# Designing a minibinder against Pmp20

Our target was peroxisomal membrane associated protein 20 (Pmp20), from the fission yeast Schizosaccharomyces pombe. The site combined a strand near its C-terminus with the following loop and helix, plus the N-terminal segment.

Here was the target: MVAVGSTLPKVTLWENKPEEVVEFPSQGKFIIVGVPGAFTPPCSSQVPGYIANEKQFAAKGISGIYVVAVNDVFVTKAWKKSFDGGEQSGVHFVADWNGEFTKAFDAGFDASGLLGPLRSKRYAAVVENGKVVKVFIENEVTDVDISSADKVLSSL

And here was our starting binder, 90 residues long: MKIIIEVEIPDGFVYFFRIDSPERLEELLKELLRYIKKLGVDKIEVRVRADDPEKARELAELIVRIFKELGFTNIRVEIRGNEIRVTAEL

Backbone model:
Amino acid sequence: MVAVGSTLPKVTLWENKPEEVVEFPSQGKFIIVGVPGAFTPPCSSQVPGYIANEKQFAAKGISGIYVVAVNDVFVTKAWKKSFDGGEQSGVHFVADWNGEFTKAFDAGFDASGLLGPLRSKRYAAVVENGKVVKVFIENEVTDVDISSADKVLSSL
Amino acid sequence: MKIIIEVEIPDGFVYFFRIDSPERLEELLKELLRYIKKLGVDKIEVRVRADDPEKARELAELIVRIFKELGFTNIRVEIRGNEIRVTAEL
Repeated sequence: MVAVGSTLPKVTLWENKPEEVVEFPSQGKFIIVGVPGAFTPPCSSQVPGYIANEKQFAAKGISGIYVVAVNDVFVTKAWKKSFDGGEQSGVHFVADWNGEFTKAFDAGFDASGLLGPLRSKRYAAVVENGKVVKVFIENEVTDVDISSADKVLSSL
Repeated sequence: MKIIIEVEIPDGFVYFFRIDSPERLEELLKELLRYIKKLGVDKIEVRVRADDPEKARELAELIVRIFKELGFTNIRVEIRGNEIRVTAEL
């Protein structure tokens, strides 16, 4: 279970292209959204809310939103582009291609029946000054409820 | 059944859950409270929203039993309609 009060795993993550490393802010507030897989229907129904509410999140002091999937960077980039306004969005679509961040963050599950051996559970985490301060964990990986953009926003 | 749970510990650290049964509440809360005890915090607040006031009273009784089993003290319960707040100390 993702731990409040913990710091983030020091594991390399990528966005946009294979050589581009994600750097999480060391200060301020930002959101990590863990998803089971790019292009899957529940994940694709969740993400538009985060794109549409970027300004509302910023008004609450959120400096960035990072959608993390156990996919390679070519997949996560294509997924971002598939959304209306996705290419212009400041939302980061982050590749955890080997699942090491997800595993170290204690957010993994075995999806061998459908998606692959390791995928991310569905969660949102608010990180403030390098520490996890709020965690929203779905009961089932296919649920989009407590981790939706509007639920996370209303908690801020 | 829809049970919304917030578990808050000192300095405003919060877990948010949605679950679908009292059995899932018991499993989740026991796991979480064991972890929280390892953190060495002295206070915890559990807030629950149930479907109706009767279910809220039943969940409150369950939450109090779990706190007692895990050695929490100074357990205080407030029930308002379908909402519960339980605070405890370690």

The binder's second strand paired with the target's strand, V14 and F16 making backbone hydrogen bonds to target V133, V135 and I137. Nearby, binder F13, Y15 and Y35 met the target's N-terminal segment.

Keep in mind that every structure and outcome here was computed, not measured. Each round mutated the best binder so far, which I'll call the working design.

## 1. I4E and R18T

We began with I4E, at a first-strand position without steady target contact, and R18T, replacing a second-strand arginine that touched target I146 and formed a salt bridge with target D145.

The prediction classified this mutant as strongly affinity-enhancing, and it became the working design. E4 formed a salt bridge with target K151, despite lying near the like-charged target D145. T18 kept the contact with target I146, which binder F16 now reached too. Either the new charge pair or the altered packing could have helped.

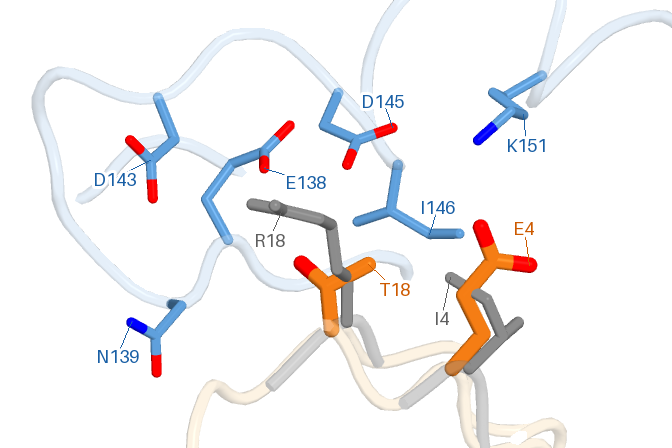
R18T and I4E, with old side chains gray, new ones orange, and target residues including D145, I146 and K151 blue. Here and below, any dashes link polar atoms that lie close in one sampled model; some don't hold up in repeat predictions, and the text doesn't count them.

## 2. F13M, F17I, T18H and D20Q

Next came F13M, F17I, T18H and D20Q. On the target, F13 had touched V4, G5, V132 and V133, F17 had covered M1 and I137, T18 had met I146, and loop residue D20 had hydrogen-bonded to N139.

Predicted binding came out weaker than for the working design. H18 and Q20 found hydrogen bonds to target D145 and D143, respectively, but M13 lost target G5 and V132, and I17 only grazed the surface. Perhaps the lost aromatic packing outweighed the polar gains.

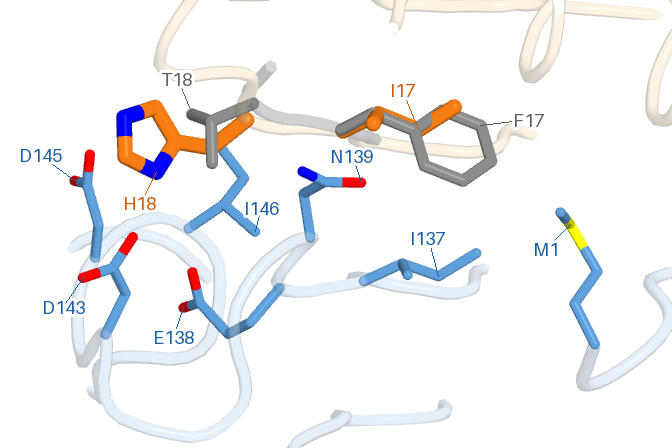
T18H and F17I beside target M1, I137, D145 and I146.

## 3. I19V, L33M and L39F

I19V shortened a strand residue that brushed target N139, while L33M and L39F changed first-helix positions without lasting target contacts.

This binder likely ranked below the working design, according to the prediction. None of the new side chains gained a contact. Elsewhere, binder Y35 lost its hydrogen bond to the backbone of target V4, but other contacts appeared, so the cause remained unclear.

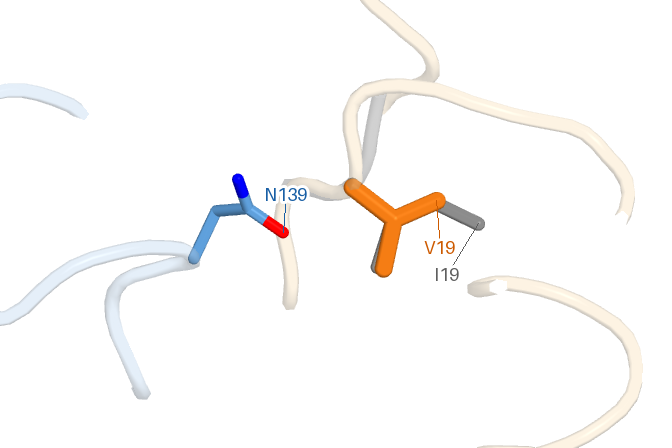
I19V beside target N139.

## 4. Y15F, F16M, I19N and D20Y

Now consider Y15F, F16M, I19N and D20Y. Y15 had hydrogen-bonded to the backbone of target V2 and V4, and F16 had rested against target K134, F136, I146 and S155. I19 and D20 had adjoined target N139.

The computed verdict was severely detrimental. The binder could not be placed reliably, leaving no contacts to interpret. Losing the tyrosine hydroxyl or the neighboring ring was a plausible cause, but neither was tested alone.

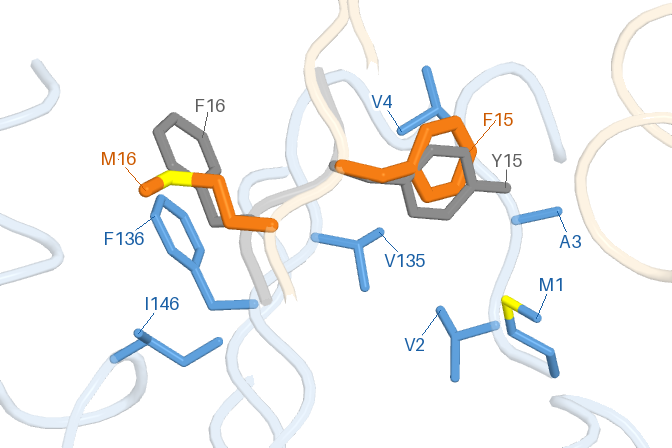
F16M and Y15F with target V2, V4, F136 and I146.

## 5. E4I, F16Y, I19V and L33M

E4I removed the salt bridge to target K151, and F16Y added a hydroxyl to the ring lying against target K134 and F136. I19V and L33M returned, at positions with little or no contact.

This mutant was expected to bind slightly more avidly than the working design, and all four mutations were carried forward. Y16 preserved the packing and added a hydrogen bond to target K134, while I4 skimmed target I146. That bond may have offset the lost charge pair.

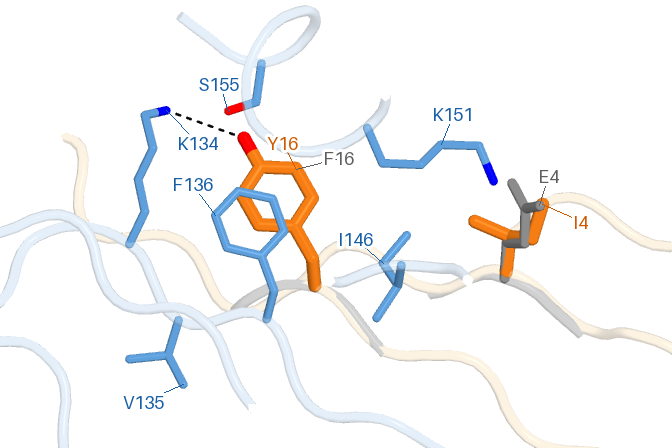
F16Y and E4I near target K134, F136, I146 and K151.

## 6. I4L, G12S and R24H

I4L and G12S altered residues in faint contact with target I146 and V133, respectively. R24H replaced a helix arginine that bonded to the backbone of target N139 and paired with target E140.

The predicted classification was sharply affinity-reducing. L4 and S12 stayed marginal. H24 still hydrogen-bonded to target N139, but the salt bridge vanished, and binder Y16 lost hold of target K134. Histidine, shorter and mostly uncharged, was probably a poor partner for the glutamate.

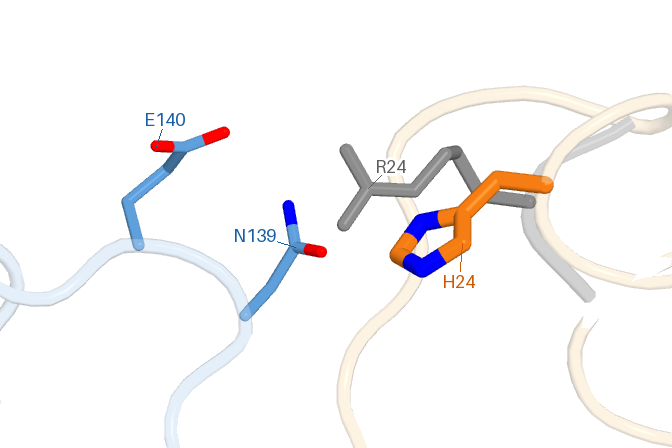
R24H beside target N139 and E140.

## 7. P10E, D11N and Y16F

P10E and D11N changed loop residues with no persistent target contact, and Y16F removed the hydroxyl from the ring bonded to target K134.

Modelled binding came out weaker than for the working design. F16 retained the packing without that hydrogen bond, and the loop residues remained unengaged. The missing bond may have mattered, or losing proline may have loosened the loop.

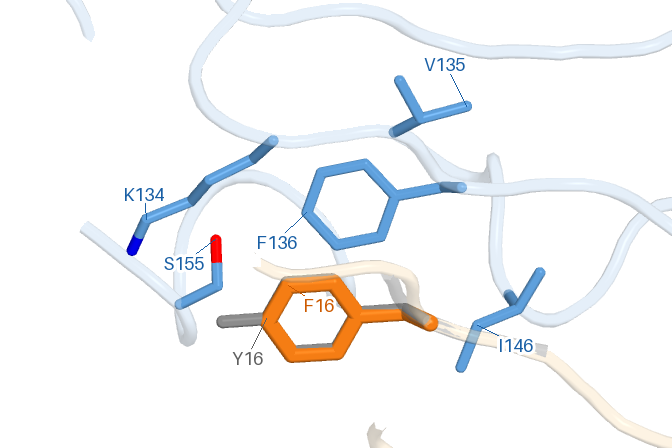
Y16F among target K134, F136, I146 and S155.

## 8. Y16F, T18V and L32F

Y16F again changed the partner of target K134, this time alongside T18V, next to target I146, and L32F, at a helix position grazing target M1.

The prediction ranked this binder far below the working design. V18 spread onto target E138 and N139, and F32 leaned on target M1, which binder E31 no longer touched. The hydrogen bond to target K134 also disappeared. So added packing was no guarantee; possibly valine suited that polar loop less well than threonine.

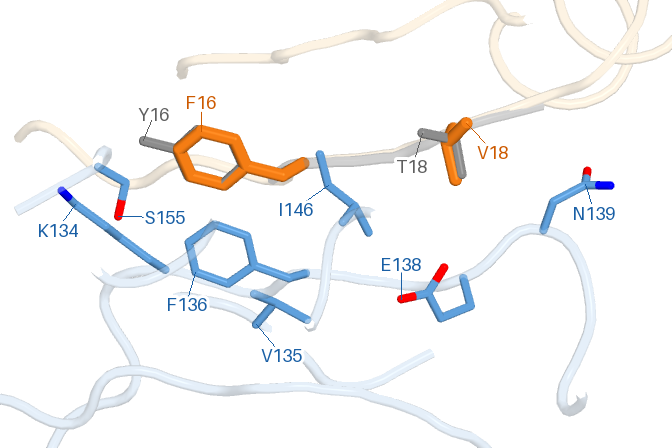
Y16F and T18V with target K134, E138, N139 and I146.

## 9. I4E, Y16F and F17L

Here Y16F, beside target K134, was joined by I4E and F17L. I4 had just reached target I146, while F17 had lain across target M1 and I137.

The computed verdict was beneficial, and this became the working design. L17 touched only target I137, F16 lacked the extra hydrogen bond, and E4 sat near target D145 without a steady salt bridge. Those contacts did not explain the gain, but notice that the hydroxyl at position 16 was dispensable here.

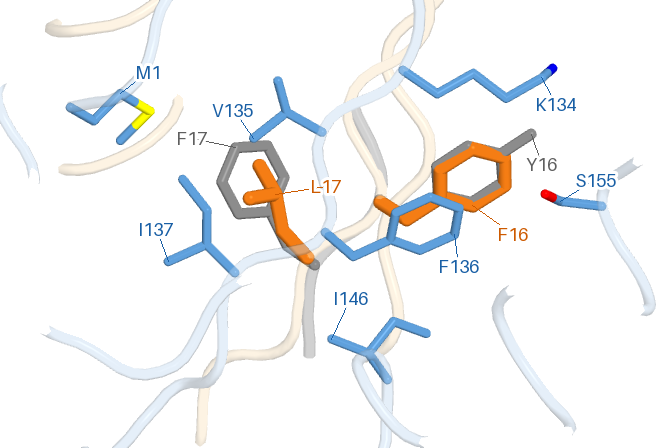
Y16F and F17L near target M1, K134, F136 and I137.

## 10. E4Y, Y15W and L17F

Then came E4Y, Y15W and L17F. E4 had been near target D145, and L17 against target I137. Y15 had nestled among target M1, A3, V4 and V135, bonding to the N-terminal backbone.

This mutant was expected to bind less avidly than the working design. Y4 hydrogen-bonded to target D145, and F17 regained target M1. However, W15 lost the bond to target V4, and binder F16 lost target I146 and S155. The bulkier rings may have disturbed the fit.

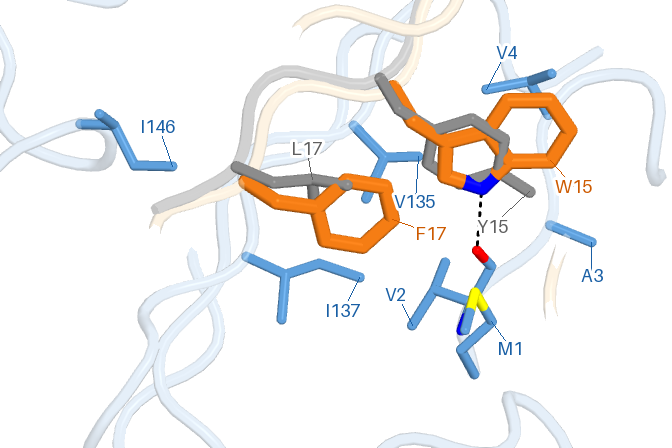
Y15W and L17F with target M1, V2, V4 and I137.

## 11. E4I

E4I came alone, replacing the glutamate near target D145.

The prediction classified it as affinity-reducing. I4 made no stable target contact, and binder Y15 lost its packing against target A3. This isolated a preference for glutamate, despite its acidic neighbor. My inference is that it balanced nearby positive charges, including target K151 and binder K2.

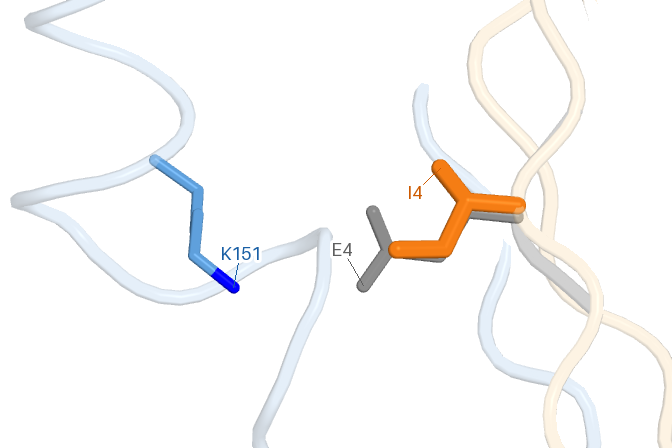
E4I near target K151.

## 12. E4I and L17F

E4I, near target D145, was now paired with L17F, at the position resting on target I137.

Predicted binding came out weaker than for the working design. I4 brushed target I146, while binder F17 and E31 both recovered target M1. That extra packing apparently could not make up for losing the glutamate.

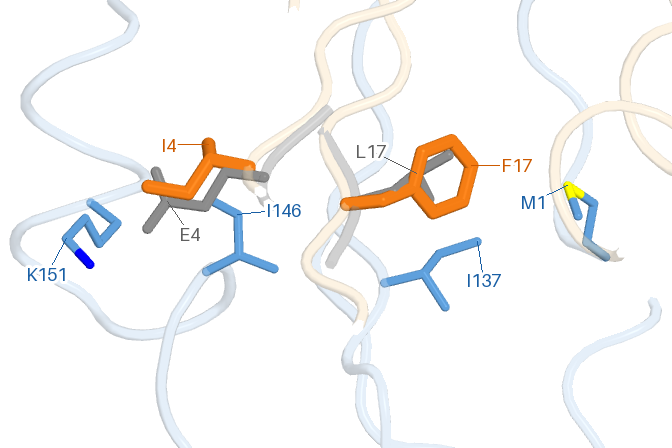
L17F and E4I with target M1, I137, I146 and K151.

## 13. F13Y, L17F and L39R

F13Y changed the ring contacting target V4, G5, K131 and V133. With it came L17F, against target I137, and L39R, where leucine had grazed target V4.

The prediction ranked this binder alongside the working design, which we kept. Y13 retained most of the packing, and R39 hydrogen-bonded to the backbone of target G5, but binder Y35 lost target A3. Small gains and losses may have cancelled.

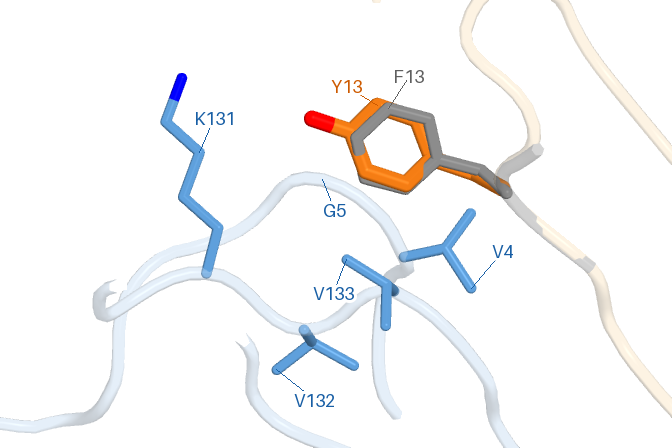
F13Y among target V4, G5, K131 and V133.

## 14. E4I and F16W

E4I replaced the glutamate near target D145, while F16W enlarged the ring seated against target K134, F136, I146 and S155.

The computed verdict was strongly detrimental. I4 made only glancing contacts. W16 kept the strand pairing but lost target I146, and binder D20 lost its hydrogen bond to target N139. Since E4I alone had cost less, tryptophan probably added to the damage, perhaps through its bulk.

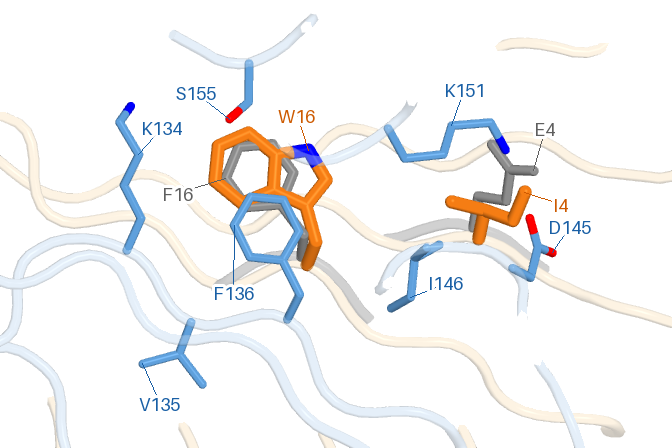
F16W and E4I near target K134, F136, D145 and I146.

## What this target wants from a binder

The best design came from round 9. It carried I4E, F17L, R18T, I19V and L33M, and was predicted to bind far better than the start.

Here was its sequence: MKIEIEVEIPDGFVYFLTVDSPERLEELLKELMRYIKKLGVDKIEVRVRADDPEKARELAELIVRIFKELGFTNIRVEIRGNEIRVTAEL

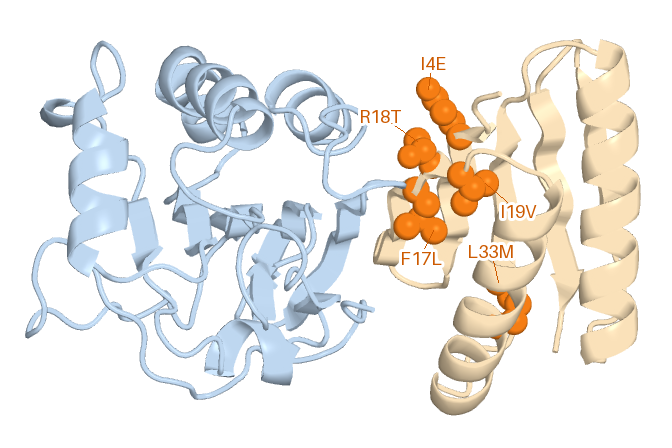
The final complex, with the target pale blue, the binder pale orange, and side chains that differ from the start as orange spheres.

So what did the predictions favor? At the center was strand pairing through binder V14 and F16. Around it, F13, Y15 and Y35 covered the target's N-terminal segment, with both tyrosines bonding to its backbone. Binder position 16 suited phenylalanine or tyrosine, and leucine at 17 sufficed against target I137.

Toward the target's polar loop and helix, the predictions favored a binder with glutamate at 4, threonine at 18, aspartate at 20 to bond with target N139, and arginine at 24 to pair with target E140. Only the glutamate was tested alone.

They disfavored binders carrying tryptophan at 15 or 16, methionine at 13 or 16, valine or histidine at 18, or histidine at 24, although each came with other mutations. Overall, they favored keeping the central rings seated and the polar partners in place over simply adding bulk.